Interviewer: The target is a bacterial nucleotidyltransferase domain-containing protein.

Its sequence is: MGAVFSTHPEVEQAILYGSRAKGNYRRGSDIDLCLTGAGLTMPLLLKIENELDDLLLPYKIDLSIRDRIDNPELLTHIERASVSFYHRKKE

The starting nanobody is: QVQLQESGGGLVEAGGSLRLSCLGSGLISNFLPMGWFRQAPGKEREFVASIIIFNGRTNYADSVKGRFTISRDNAKNTVYLQMSSLKPEDTAVYYCAGLWGGLEQVWGQGTQVTVSS

Computed backbone of the complex, before any changes:
């Protein structure tokens, strides 16, 4: 079984952050991930979200693309108080 | 490939307690959530409990709320399921599972829990 992020080379990093920073935006997720990578597009994000629907645990995972986030409070929170969950290996 | 290994299963009388452990071969902080599922004979596998390793937030199936507690100990690289007030209907193989690194599903081999009446 392939790992979701490793099969999509456009994903360089996935950053895990707390949902409190979102305010009312996209409430209802259990896990919030912000993706980085120059090749990320919204169609690719939707494809990855569909793959996550097949995962085993009953969690809702909210994905966003860092370069498309326009909320400065959220960006500041991600930079200060988040955890890098995934980094692509440079090969 | 990272592996998960359950332990702590066994035979216990109804009303009793048992603690299951799930040890990771890689750091559990590299899992997004980890959790427990169970499968009784003739039934489909069902969700029991989960914990988000990053922040400790937990979720439970309604059938186990108030009786089971999931926890993590990053220093011991282990996730626990503390089961109490056990009932015969809790009899099942219990599986530890999680979403590792690039969201790969990882499952343990399972540990048998048998609750006698």

Designer: Every structure and binding outcome here comes from computation, not from experiment.

Interviewer: The first mutant changes the binder's P to I at position 33, I to Y at 52 and F to Q at 54. What happens?

Designer: The starting design, our reference, has no reliable pose to show what these residues touch. Against it, predicted binding is weaker. The mutant cannot be placed either, so contacts offer no explanation.

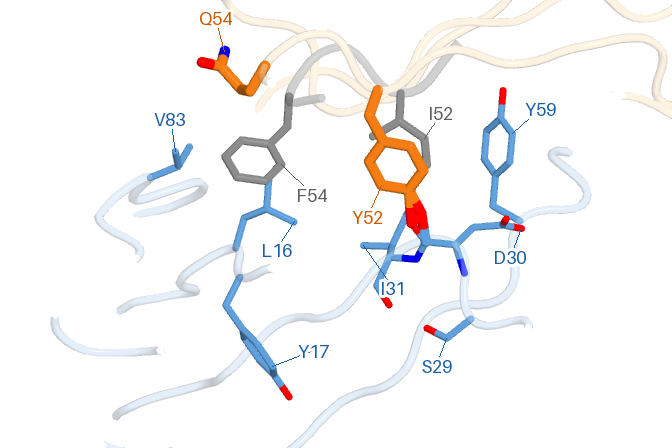
I to Y at position 52 and F to Q at 54, with old side chains gray, new ones orange, and target residues, including L16, I31 and Y59, blue. In every panel, a dashed line is a polar contact in that particular model; a bond that most other predictions lack is treated as absent in the text.

Interviewer: What about I to P at position 52, N to G at 59 and Q to L at 105?

Designer: Computed binding goes down. Neither design docks convincingly, leaving the cause open.

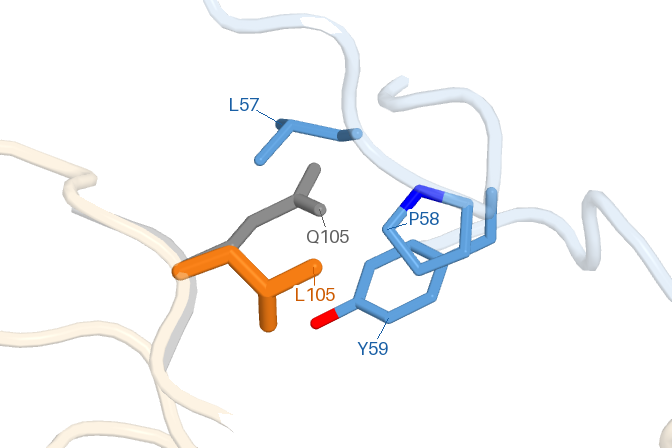
Q to L at position 105 near target L57, P58 and Y59, with the old binder overlaid on the new pose.

Interviewer: And in CDR1, F to Y at position 31 with M to V at 34?

Designer: Predicted binding is about the same, and the pose remains uncertain. The starting design stays the reference.

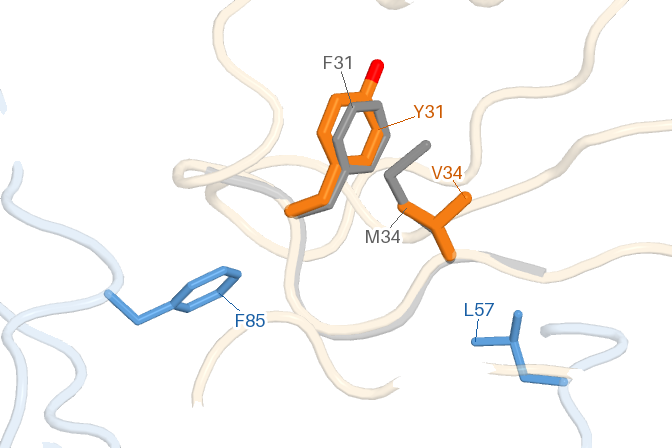
F to Y at position 31 and M to V at 34, with target L57 and F85.

Interviewer: How about P to F at position 33 in CDR1, with G to S at 101 in CDR3?

Designer: Computed binding goes up sharply, making this the reference. A credible pose appears: binder F33 lies against target I31, L57, P58 and Y59, while binder S101 touches target F85 and hydrogen-bonds to its backbone. An aromatic ring plausibly suits that hydrophobic patch, and serine adds a hydroxyl, but their contributions cannot be separated.

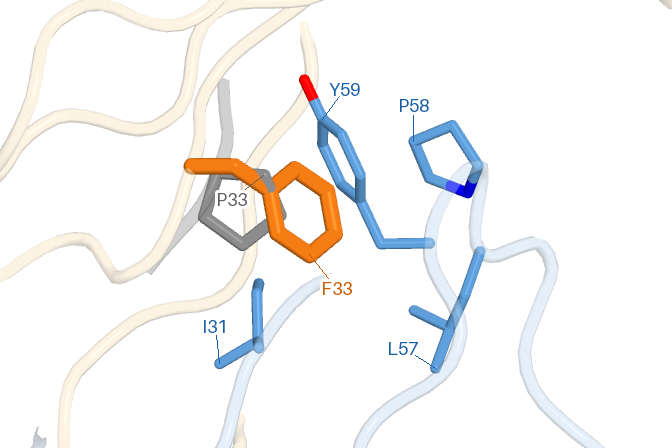
P to F at position 33, with target I31, L57, P58 and Y59.

Interviewer: In CDR2, what do S to G at position 50 and F to M at 54 do?

Designer: Binder S50 touches target P58 and hydrogen-bonds to Y59; binder F54 rests on target L16. Predicted binding is much weaker. M54 still reaches that leucine, but G50 keeps only a backbone bond, and binder L103 loses its backbone bond to target V4. The missing hydroxyl, ring or both may be responsible.

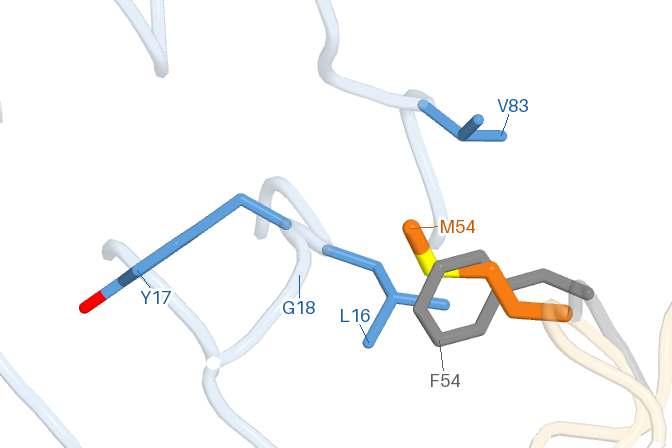
F to M at position 54, with target L16, Y17 and V83.

Interviewer: Take R to Y at position 57 and L to V at 99.

Designer: Binder R57 forms a salt bridge with target D30, and binder L99 contacts target L57. Computed binding goes down. Both replacements only graze the target, and the salt bridge disappears. Valine may be too short, though neither mutation is tested alone.

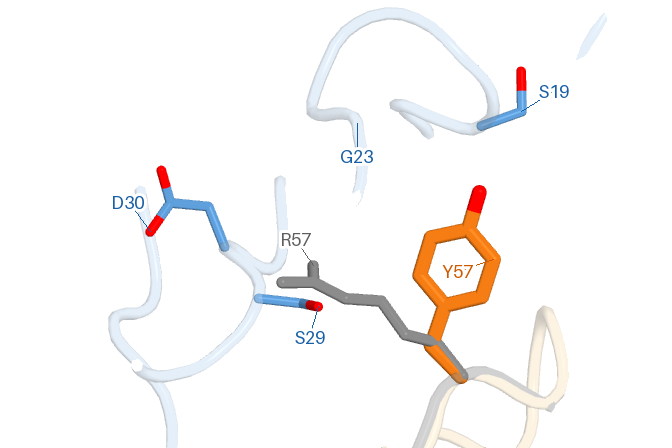
R to Y at position 57, with target G23, S29 and D30.

Interviewer: What follows from L to Y at position 32, F to D at 33 and F to Y at 54?

Designer: Binder L32 sits among target L16, I31, L33 and F85. Binder F33 covers the patch around target P58, and F54 meets target L16. Predicted binding is far weaker, with no dependable pose. Burying aspartate's charge in a hydrophobic patch is one plausible cause.

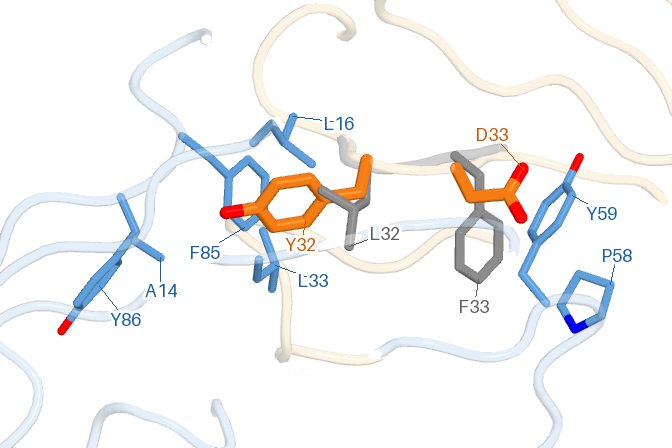
L to Y at position 32 and F to D at 33, overlaid on the earlier pose, with target L16, P58, Y59 and F85.

Interviewer: In CDR3, what about L to F at position 99, L to G at 103 and E to L at 104?

Designer: L99 touches target L57, and E104 touches target G2 and A3. L103 nestles among target V4, F5, L33, L52 and F85, bonding backbone to backbone with V4. Computed binding goes down steeply, and the pose becomes unreliable. Losing that leucine probably removes an anchor, although the other mutations may contribute.

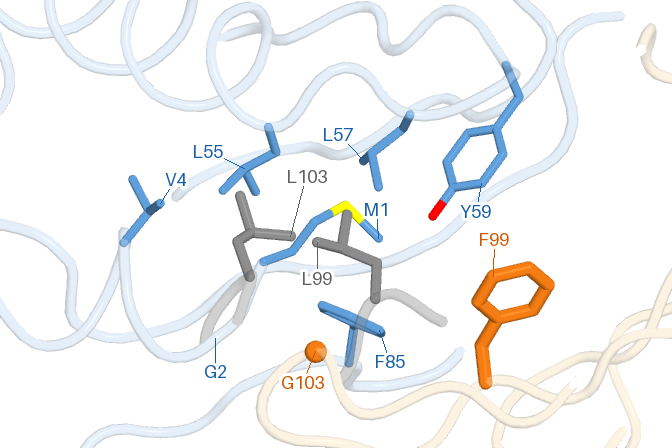
L to G at position 103 and L to F at 99, with target V4, L57 and F85.

Interviewer: And N to L at position 59 alone?

Designer: Binder N59 only brushes target P58 and Y59. Predicted binding is stronger, and this mutant becomes the reference. Leucine settles against both rings, which likely suit its nonpolar side chain. Binder R45 also gains contact with target L56, though binder S50 and I51 lose their backbone bonds to target Y59.

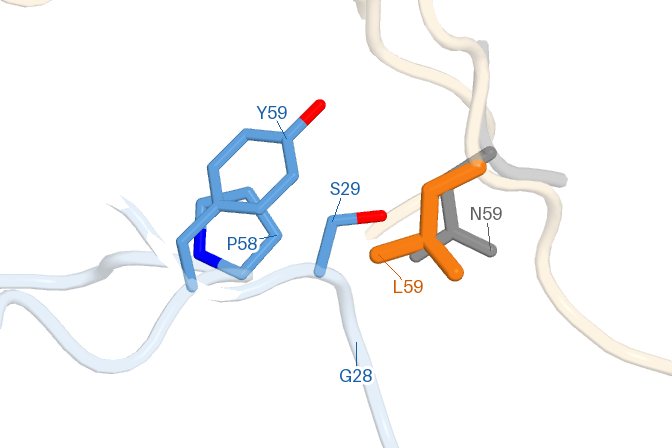
N to L at position 59, with target P58 and Y59.

Interviewer: What does R to S at position 57 do?

Designer: In this reference, binder R57 merely skims target Y59. Computed binding is essentially unchanged, so the reference stands. Serine skims the same residue, suggesting that arginine contributes little here.

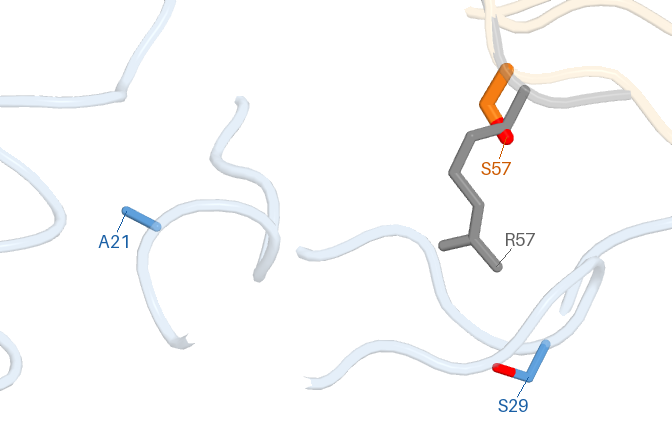
R to S at position 57, with target A21 and S29.

Interviewer: How does Q to F at position 105 fare?

Designer: Binder Q105 lies against target L55 and hydrogen-bonds to the backbone of L56. Predicted binding is weaker. The ring meets target L57 instead, while binder F37 and R45 lose target L56, and binder L99 loses target L57. Phenylalanine cannot make glutamine's hydrogen bond, which may hold this target loop in place.

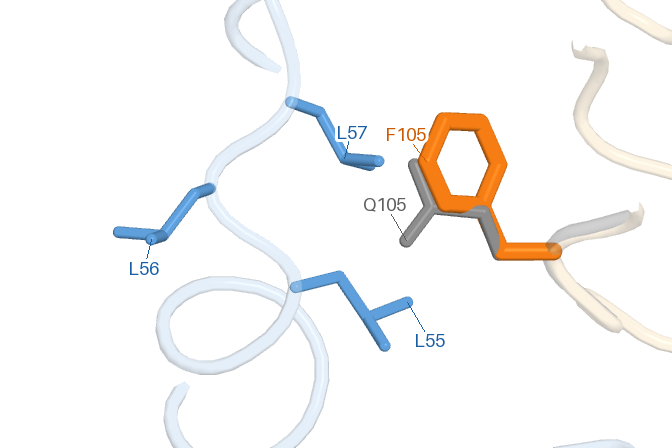
Q to F at position 105, with target L55, L56 and L57.

Interviewer: Consider I to Y at position 51 with G to D at 102.

Designer: Binder I51 hardly reaches target Y59, while G102 makes backbone hydrogen bonds with target V4 and F5. Computed binding goes down a long way. Y51 stays peripheral. D102 bonds to target V4, F5 and S6, but binder S101 loses its hold on target F85. Despite the added bonds, a side chain at 102 may displace the neighboring part of CDR3.

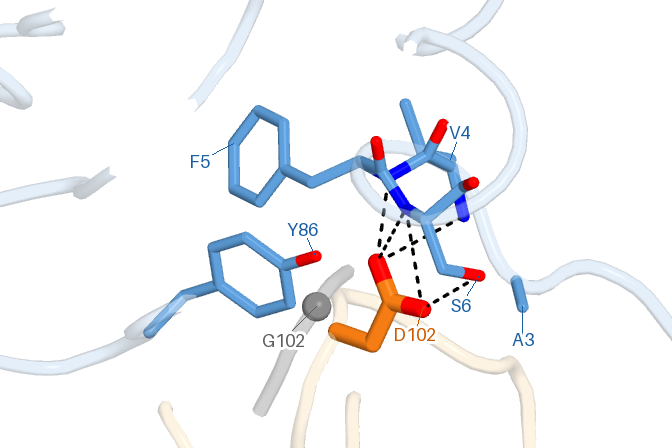
G to D at position 102, with target V4, F5, S6 and Y86.

Interviewer: And S to H at position 101?

Designer: Serine touches target F85 and bonds to its backbone. With histidine, predicted binding is weaker. The bond is gone, and the ring only grazes target F85 and Y86, probably being too bulky to take the hydroxyl's place.

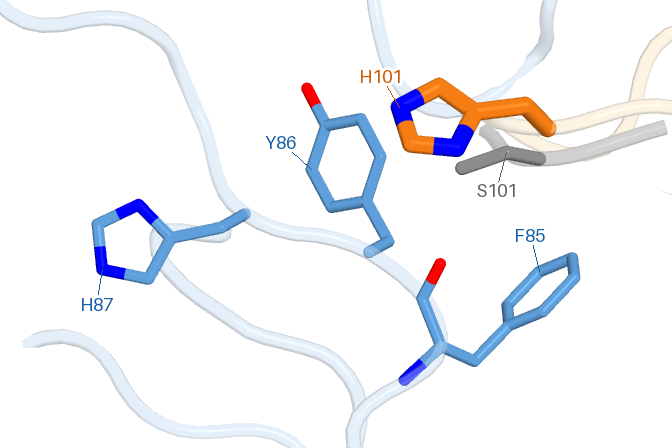
S to H at position 101, with target F85, Y86 and H87.

Interviewer: What about N to F at position 30, I to M at 52 and Q to M at 105?

Designer: Binder N30 brushes target F85, I52 contacts target I31 and Y59, and Q105 holds target L55 and L56. Computed binding goes down sharply. F30 and M52 keep similar contacts, but M105 shifts to target L57, and binder F37, R45 and W107 all lose target L56. This resembles the phenylalanine mutant at 105, pointing tentatively to the missing hydrogen bond.

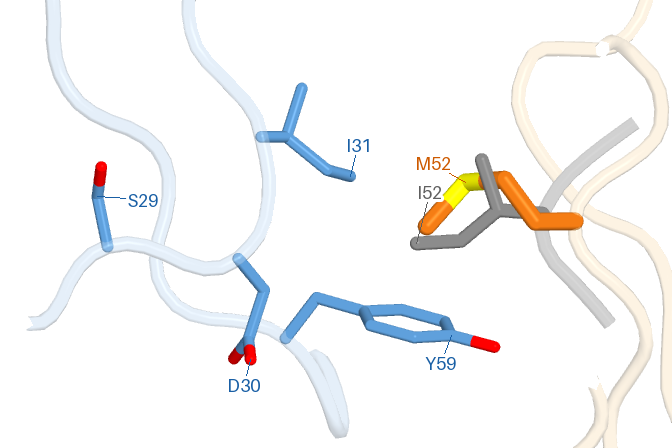
I to M at position 52, with target D30, I31 and Y59.

Interviewer: Suppose I to M at position 52 comes with F to W at 33 and I to W at 51.

Designer: Binder F33 covers target L57, P58 and Y59, I51 skims target Y59, and I52 meets target I31 and Y59. Predicted binding is much weaker. The tryptophans keep the old contacts and M52 adds target D30 and a backbone bond to Y59, while binder S101 loses its packing against target F85. These contacts do not explain so large a drop.

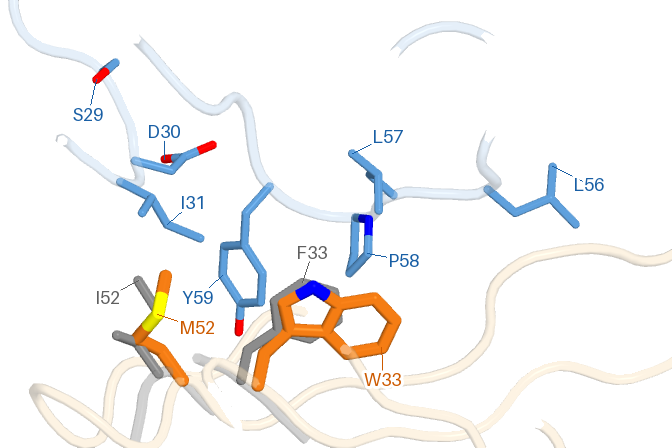
F to W at position 33 and I to M at 52, with target I31, L57, P58 and Y59.

Interviewer: What happens with R to G at position 57?

Designer: The arginine has just a glancing contact with target Y59. Computed binding holds about level, and the reference is kept. Glycine makes a similarly faint contact, so the side chain again seems dispensable.

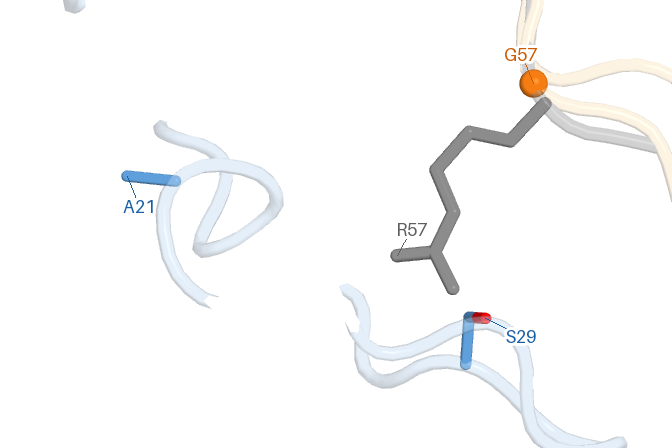
R to G at position 57, with target A21 and S29.

Interviewer: How about N to F at position 30, F to N at 31 and Q to M at 105?

Designer: Binder N30 and F31 lightly touch target F85, and Q105 bonds to target L56. Predicted binding is weaker. F30 engages target L16, V83 and F85, while N31 has no stable contact. M105 again moves to target L57, and binder F37 and R45 lose target L56. Losing glutamine may outweigh the new packing.

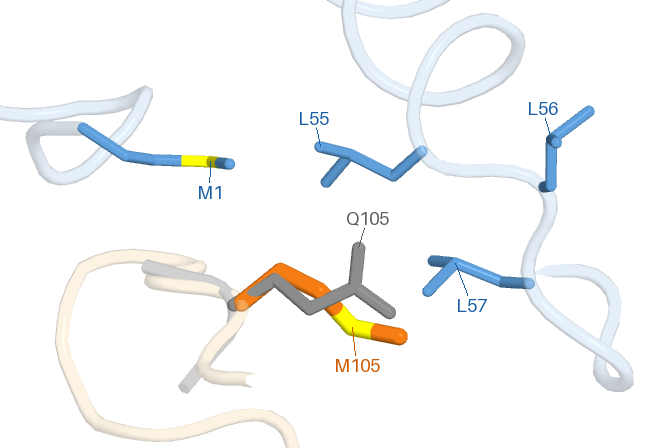
Q to M at position 105, with target L55, L56 and L57.

Interviewer: And L to K at position 32 with R to Q at 57?

Designer: Binder L32 rests against target L16, I31 and F85, while R57 grazes target Y59. Computed binding goes down drastically, leaving no trustworthy pose. Since position 57 tolerates serine and glycine, the likelier cause is lysine's charge among hydrophobic residues.

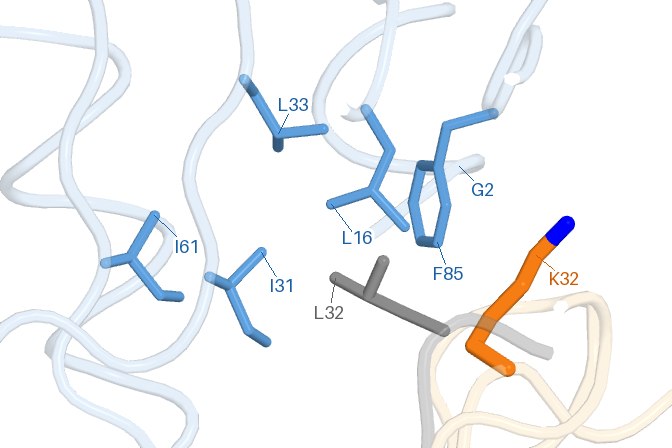
L to K at position 32, with target L16, I31 and F85.

Interviewer: What about N to F at position 30, F to N at 31 and I to M at 52?

Designer: Binder N30 and F31 skim target F85, and I52 contacts target I31 and Y59. Predicted binding is stronger, so this becomes the reference. F30 lies against target L16, V83 and F85, N31 makes no lasting contact, and M52 adds target D30. The ring may be better placed at 30 than at 31, though no mutation is isolated. Unlike the earlier F30 mutants, this one retains Q105.

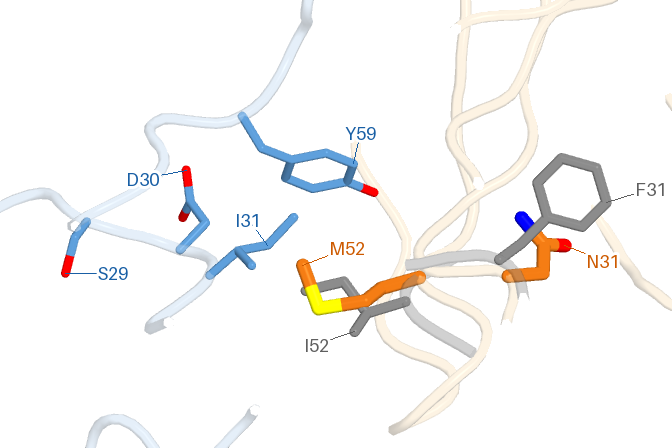
I to M at position 52 and F to N at 31, with target D30, I31 and Y59.

Interviewer: Which design is best overall?

Designer: That one, carrying F30, N31, F33, M52, L59 and S101. Its predicted binding is far stronger than the starting design's, with moderate confidence in the modelled interface.

Its sequence is: QVQLQESGGGLVEAGGSLRLSCLGSGLISFNLFMGWFRQAPGKEREFVASIMIFNGRTLYADSVKGRFTISRDNAKNTVYLQMSSLKPEDTAVYYCAGLWSGLEQVWGQGTQVTVSS

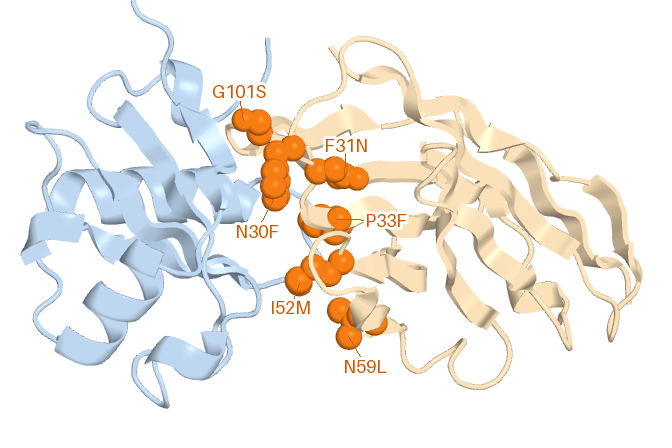
The whole final complex, with the target pale blue, the binder pale orange and side chains that differ from the start as orange spheres.

Interviewer: What does this target want from a binder?

Designer: The predictions favor hydrophobic side chains on three patches. Binder F33, M52 and L59, with framework F47, cover the region around target P58 and Y59. Binder F30, L32 and F54 surround target L16. Binder L103 reaches among target V4, F5, L33, L52 and F85.

They also favor hydrogen bonds to the target's backbone: a small serine at 101 for target F85, glycine at 102 for target V4 and F5, and glutamine at 105 for target L56, which the binder's framework also touches. Binder position 57 can be small at little predicted cost.

Single mutations argue against histidine at 101 and phenylalanine at 105. Less directly, combined mutations argue against charge at 32 or 33, aspartate at 102, methionine at 105, large rings at 51, and stripping the side chain from 50 or 103.